Shaping a Minibinder for a HicB-like Antitoxin

A surface rich in carboxylates poses a chemical problem: a binder must cover its scattered nonpolar patches while compensating any charged groups it takes away from water. The target here, a bacterial HicB-like antitoxin domain protein, spreads such a site across strands, helices and loops.

The target sequence is: MAIILKERATALTAIVEPSDGKYVIVCPELDLAAEGDTLEAAFEDLIEMAIDYAEQYMEEYDRFSQSPNRAAHAPFIQAIHAMGSKEHVKTLFT

The starting minibinder, 76 residues long, is: ERFELLFEKGDFKIYRKGNKKLIVRRYKDENGDIWLSVVVRQREDGVVSQFAGDFKLGDLEKVMREAVRRFEEKIQ

All structures and binding outcomes here are computational estimates, and none has been measured. Each candidate makes substitutions in the running best, initially the starting binder.

The first candidate is F12V/R41E. Binder Phe12, on strand 2, lies against target Val26, Pro28 and Asp31. Binder Arg41, on strand 4, forms salt bridges with target Asp45, Glu48 and Asp52 and touches Met49. Predicted binding comes out far weaker than for the running best. No reliable bound arrangement emerges. A carboxylate facing an acidic cluster is probably repelled, although the smaller valine may also contribute.

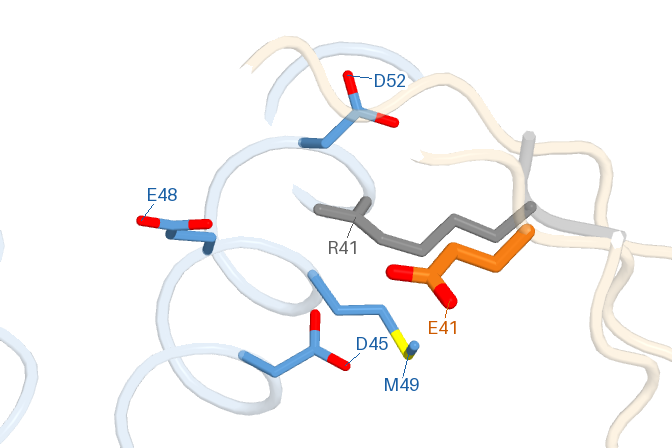
R41E near target Asp45, Glu48, Met49 and Asp52, with the old side chain gray, the new one orange and target residues blue. These views use one predicted model apiece and draw its polar contacts as dashes; the description keeps to bonds found in a majority of the models.

R43E reverses a charge on strand 4 that pairs with target Glu48. The prediction is essentially no change from the running best. The glutamate finds no lasting partner, while binder Gln50 and Ala52 gain contacts, so the original bridge seems dispensable.

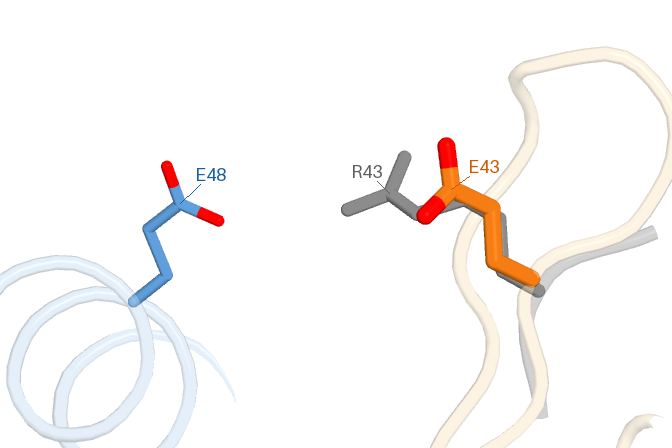
R43E beside target Glu48.

R43K gives that same partner of target Glu48 a shorter cation. Modelled affinity is maintained. The lysine pairs with target Asp45 instead, but charge here appears to matter little, and the binder keeps Arg43.

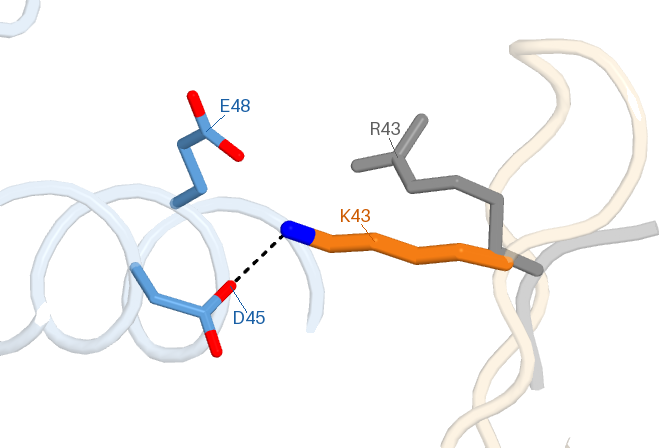
R43K with target Asp45 and Glu48.

F7I replaces a strand 1 ring resting on target Glu17, Ser19 and Val24. No appreciable effect on affinity is expected. Isoleucine touches target Val24 and Glu35, suggesting that either hydrophobic shape serves. The binder keeps Phe7.

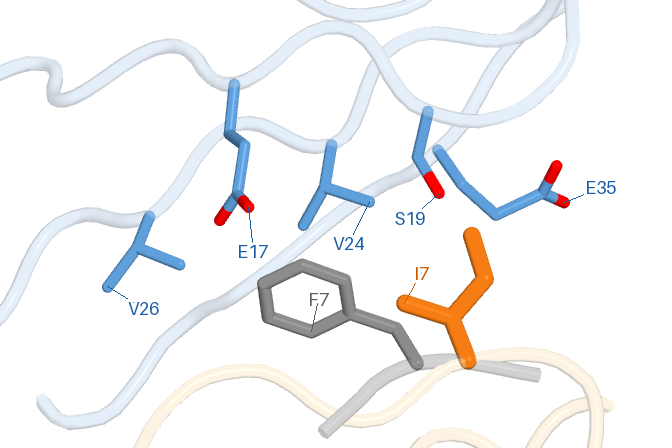
F7I among target Glu17, Ser19, Val24, Val26 and Glu35.

R25V removes a strand 3 arginine that forms a salt bridge with target Asp31 and a hydrogen bond with Asn69. It makes for a better predicted binder and becomes the running best. Valine still contacts target Asp31, while binder Phe12, Ile14 and Ser37 reach target Leu32, Val24 and Asn69, respectively, and some other contacts lapse. A compact residue suited to strands may let its neighbours settle more favourably, outweighing the lost bridge.

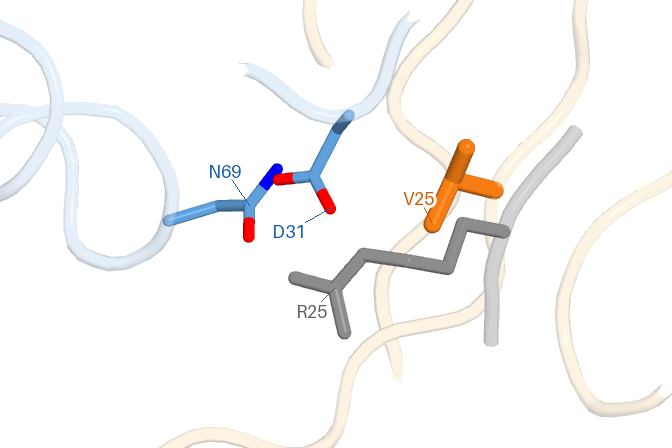
R25V with target Asp31 and Asn69.

R41M puts a long, neutral side chain where arginine bridges target Asp45, Glu48 and Asp52. Computed binding comes out far weaker than for the running best, and the binder cannot be placed with confidence. This substitution isolates position 41: methionine offers nonpolar bulk, so the missing charge and hydrogen bonds are the likely cause.

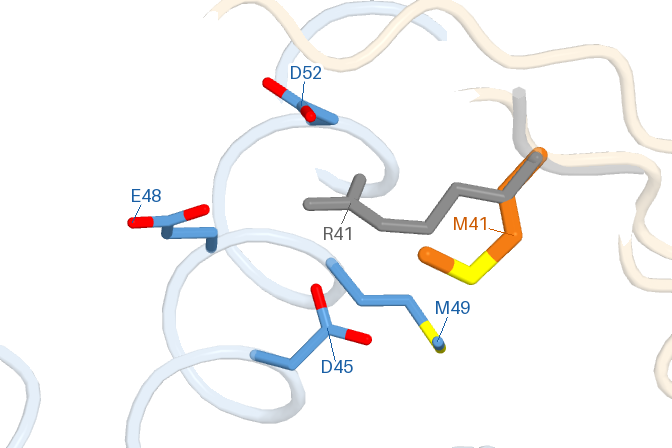
R41M laid onto the earlier design's pose, near target Asp45, Glu48, Met49 and Asp52.

K9A/F12Y alters the strand 1 lysine paired with target Glu17 and the ring now covering target Val26, Asp31, Leu32 and Ala33. The prediction is a large regression. Alanine only grazes target Glu17, and tyrosine hydrogen-bonds to Asp31 but leaves Leu32 and Ala33. Either the lost ion pair or the reduced packing could be responsible.

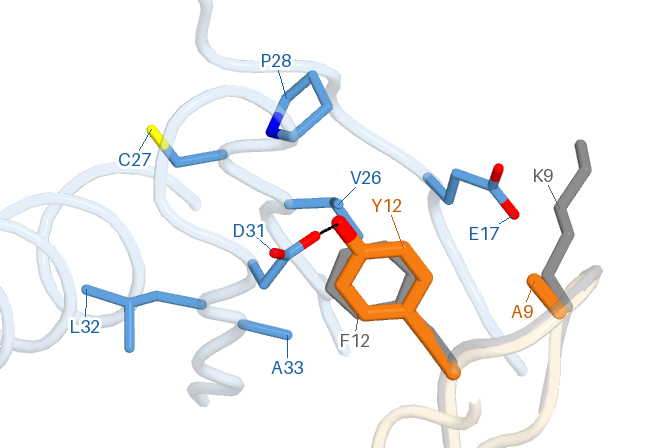
K9A/F12Y with target Glu17, Val26, Asp31, Leu32 and Ala33.

I23W/D54E enlarges two binder residues: Ile23 on strand 3, which touches target Leu32, Ala33 and Met49, and Asp54 on strand 5, which bonds to target Ser67 and Arg70. The expected effect on affinity is strongly detrimental. Glutamate keeps both partners, whereas tryptophan loses target Met49. Poor fit of the bulky ring is plausible, though it is not tested alone.

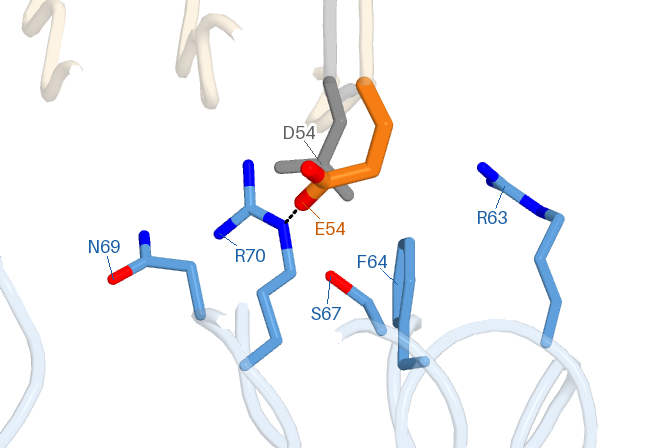
D54E among target Arg63, Phe64, Ser67, Asn69 and Arg70.

L6T/R41H changes a strand 1 leucine that brushes target Ser19, along with the arginine at the acidic cluster. The pair makes for a much worse binder in the model. Threonine hydrogen-bonds to target Glu35, but histidine retains only target Met49. Being short and mostly neutral, it probably cannot satisfy the carboxylates.

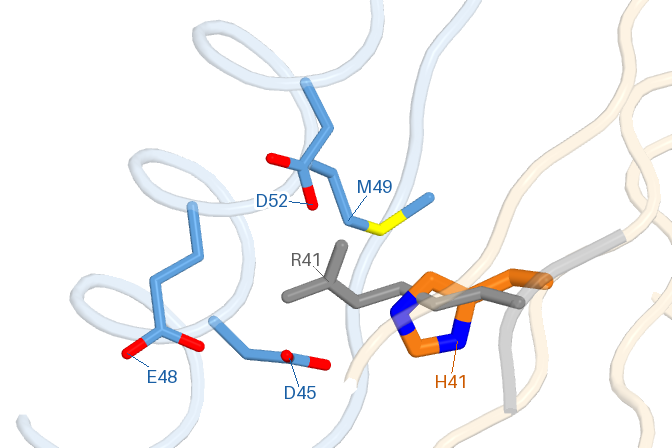
R41H with target Asp45, Glu48, Met49 and Asp52.

Y27S/R41H combines that same arginine replacement with trimming a strand 3 tyrosine lying on target Pro68 and Asn69. Predicted binding again comes out far weaker. Serine hydrogen-bonds to target Asn69, and histidine again makes no salt bridges. Lost ring packing may contribute, but every replacement of binder Arg41 so far points toward a need for its charge and reach.

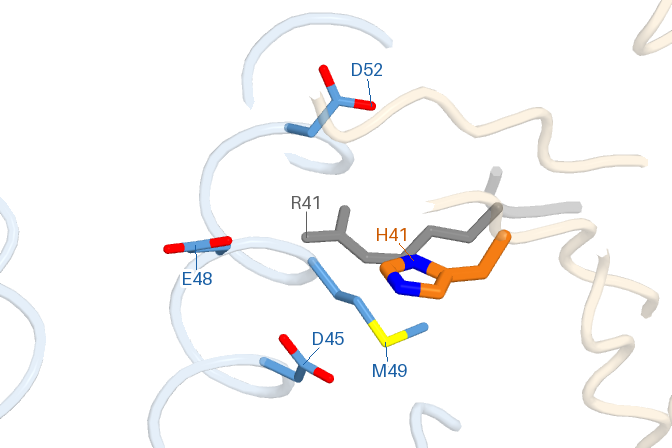
R41H, from Y27S/R41H, facing target Asp45, Glu48, Met49 and Asp52.

F12W/I23M reshapes the binder's hydrophobic pair over target Val26, Asp31, Leu32, Ala33 and Met49. The computed result is a steep regression from the running best. Tryptophan keeps the old contacts and adds target Pro28, while methionine loses target Met49. These modest shifts hardly explain so large a drop, although exact shape may matter here.

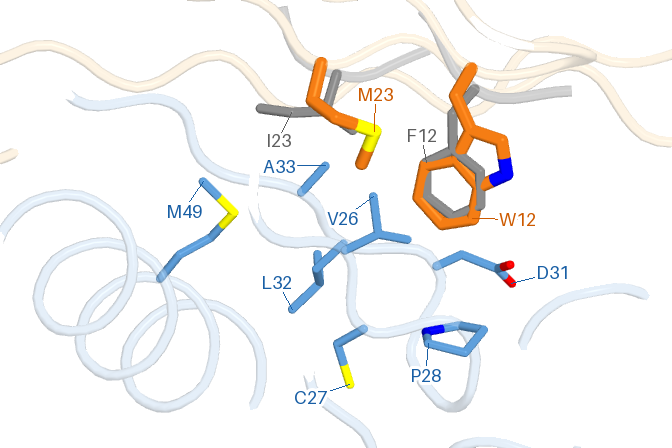
F12W/I23M with target Val26, Pro28, Asp31, Leu32, Ala33 and Met49.

L6I/V38S changes residues on strands 1 and 4 that only skim target Ser19 and Arg70, respectively. Predicted affinity is maintained. Isoleucine remains peripheral, and the serine backbone hydrogen-bonds to target Arg70. Gains and losses elsewhere seem to cancel, and neither substitution is kept.

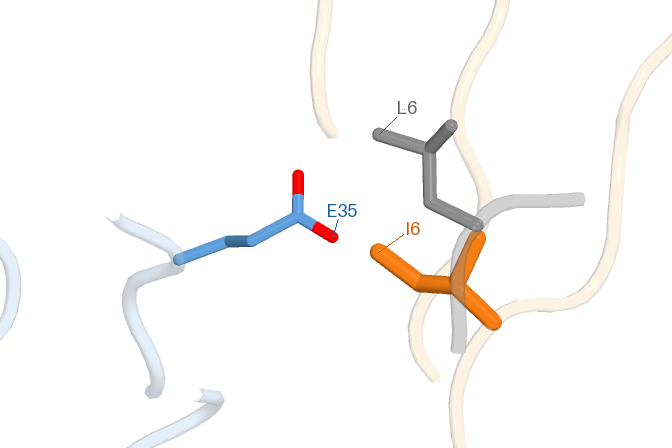
L6I near target Glu35.

G53D/D54S moves a carboxylate one place along strand 5. Beforehand, the glycine backbone bonds to target Arg70, and the aspartate engages target Ser67 and Arg70. The expected effect on affinity is beneficial, and both substitutions join the running best. Binder Asp53 keeps the backbone bond and adds a salt bridge to target Arg63, while binder Ser54 hydrogen-bonds to target Arg70. Engaging both arginines probably explains the pair's advantage.

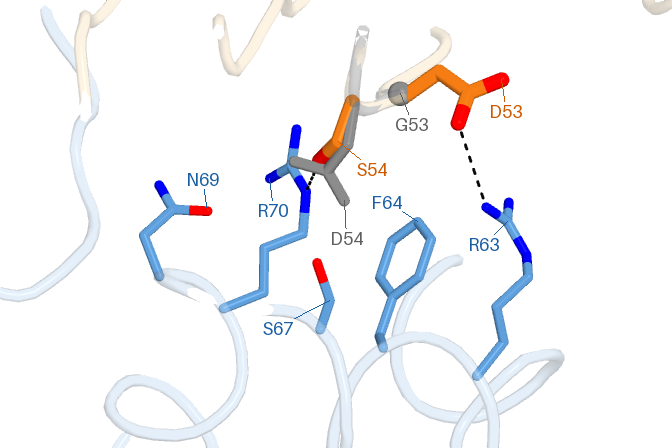
G53D/D54S among target Arg63, Phe64, Ser67, Asn69 and Arg70.

Y27R/D29M changes two strand 3 residues touching target Pro68, with the tyrosine also on Asn69. Together they make for a better predicted binder and are carried forward. Arginine pairs with target Asp31 and bonds to the backbone of target Pro28, while methionine covers target Pro68 and Asn69. The gain may come from restoring a cation beside that aspartate, from better loop packing, or from both.

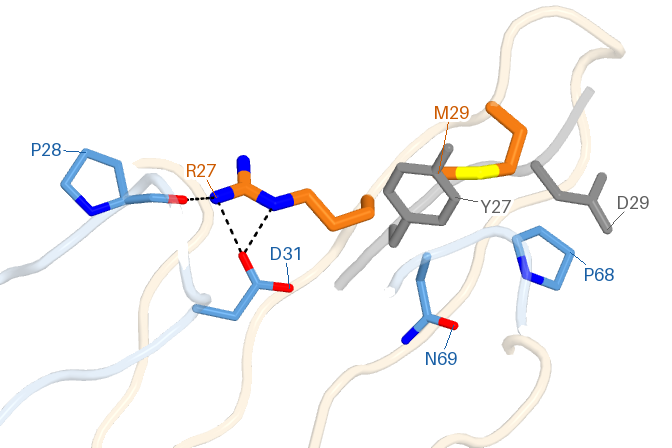
Y27R/D29M with target Pro28, Asp31, Pro68 and Asn69.

R43K returns in this new background, where the arginine has only glancing contact with target Asp45 and Glu48. Modelled binding comes out about equal to the running best, which stands. Lysine again bridges to target Asp45, perhaps too exposed to water to add much.

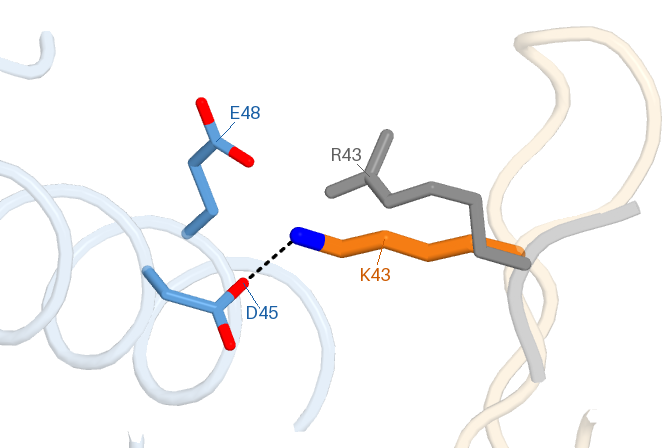
R43K beside target Asp45 and Glu48.

L36Y/V47E alters a strand 4 leucine that scarcely reaches target Asn69 and a strand 5 valine with no persistent target contact. The prediction is no real change, and neither is adopted. Tyrosine stays marginal and glutamate unpartnered, so both probably lie outside the working interface.

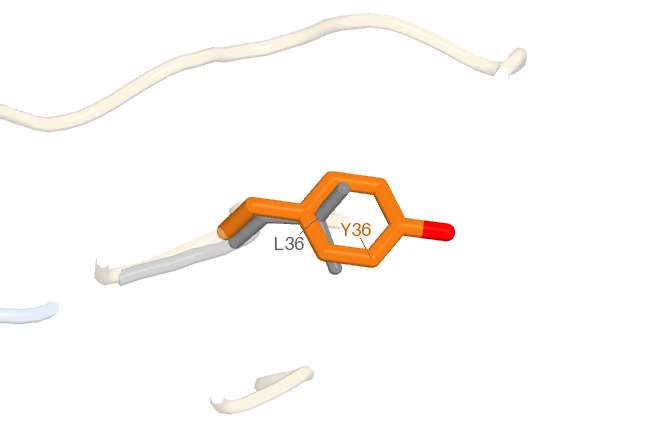
L36Y, with no target residue close enough to be drawn.

A52T/S54H enlarges two strand 5 residues: the alanine contacts target Tyr53 and Gln56, and the serine bonds to target Asn69 and Arg70. Computed affinity is maintained, leaving the running best in place. Both new side chains reach target Phe64 and bond to Arg70, but binder Ile23 and Ser37 lose contacts, possibly offsetting the additions.

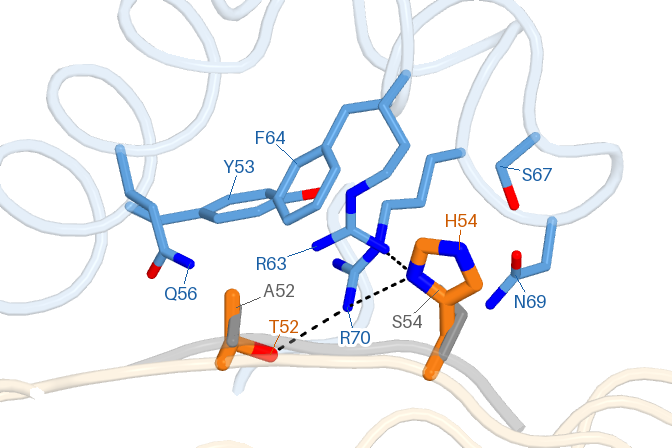
A52T/S54H with target Tyr53, Gln56, Phe64, Ser67, Asn69 and Arg70.

K21I/R27F makes two strand 3 cations hydrophobic. The lysine pairs with target Glu35, and the arginine with target Asp31. The expected effect on affinity is detrimental. Isoleucine has no stable partner, phenylalanine shifts to target Asn69, and binder Trp35 loses its hold on the target's loop. The missing salt bridges are a likely cause, though their shares cannot be separated.

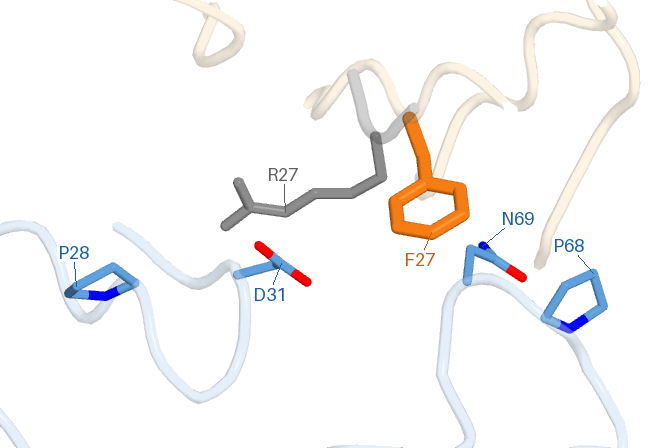
R27F with target Pro28, Asp31, Pro68 and Asn69.

The best design overall carries R25V/Y27R/D29M/G53D/D54S. It is predicted to bind far better than the start, through a confidently modelled interface.

Its sequence is: ERFELLFEKGDFKIYRKGNKKLIVVRRKMENGDIWLSVVVRQREDGVVSQFADSFKLGDLEKVMREAVRRFEEKIQ

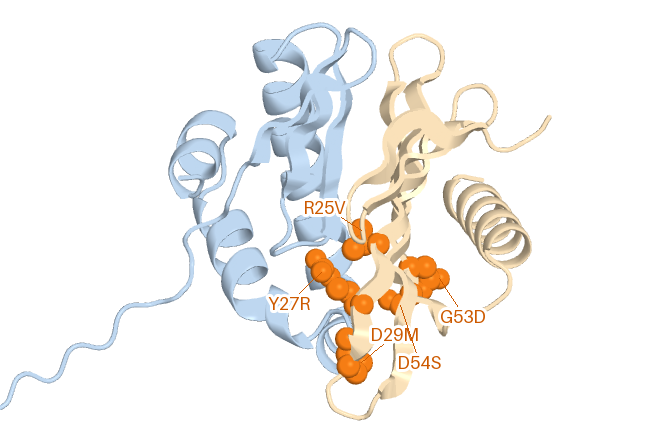
The final complex, with the target pale blue, the binder pale orange and side chains that differ from the start as orange spheres.

For this target, the predictions favor a sheet with carefully placed charges around closely fitted nonpolar residues. The clearest preference is for binder Arg41 against target Asp45, Glu48 and Asp52. Evidence from paired substitutions also supports cations at binder positions 9, 21 and 27, facing target Glu17, Glu35 and Asp31, respectively. Over the target's strands, the favored binder residues are Phe12, Ile23 and a compact Val25, with either phenylalanine or isoleucine at position 7. Toward the target's Arg63 and the loop beyond it, they are Asp53, a hydrogen-bonding residue at 54, and Met29.

The predictions argue against replacing binder Arg41, stripping the other paired cations, or reshaping positions 12 and 23, and they show little to gain at 36, 38, 43 or 47. They favor a new contact chiefly when it leaves the surrounding fit intact.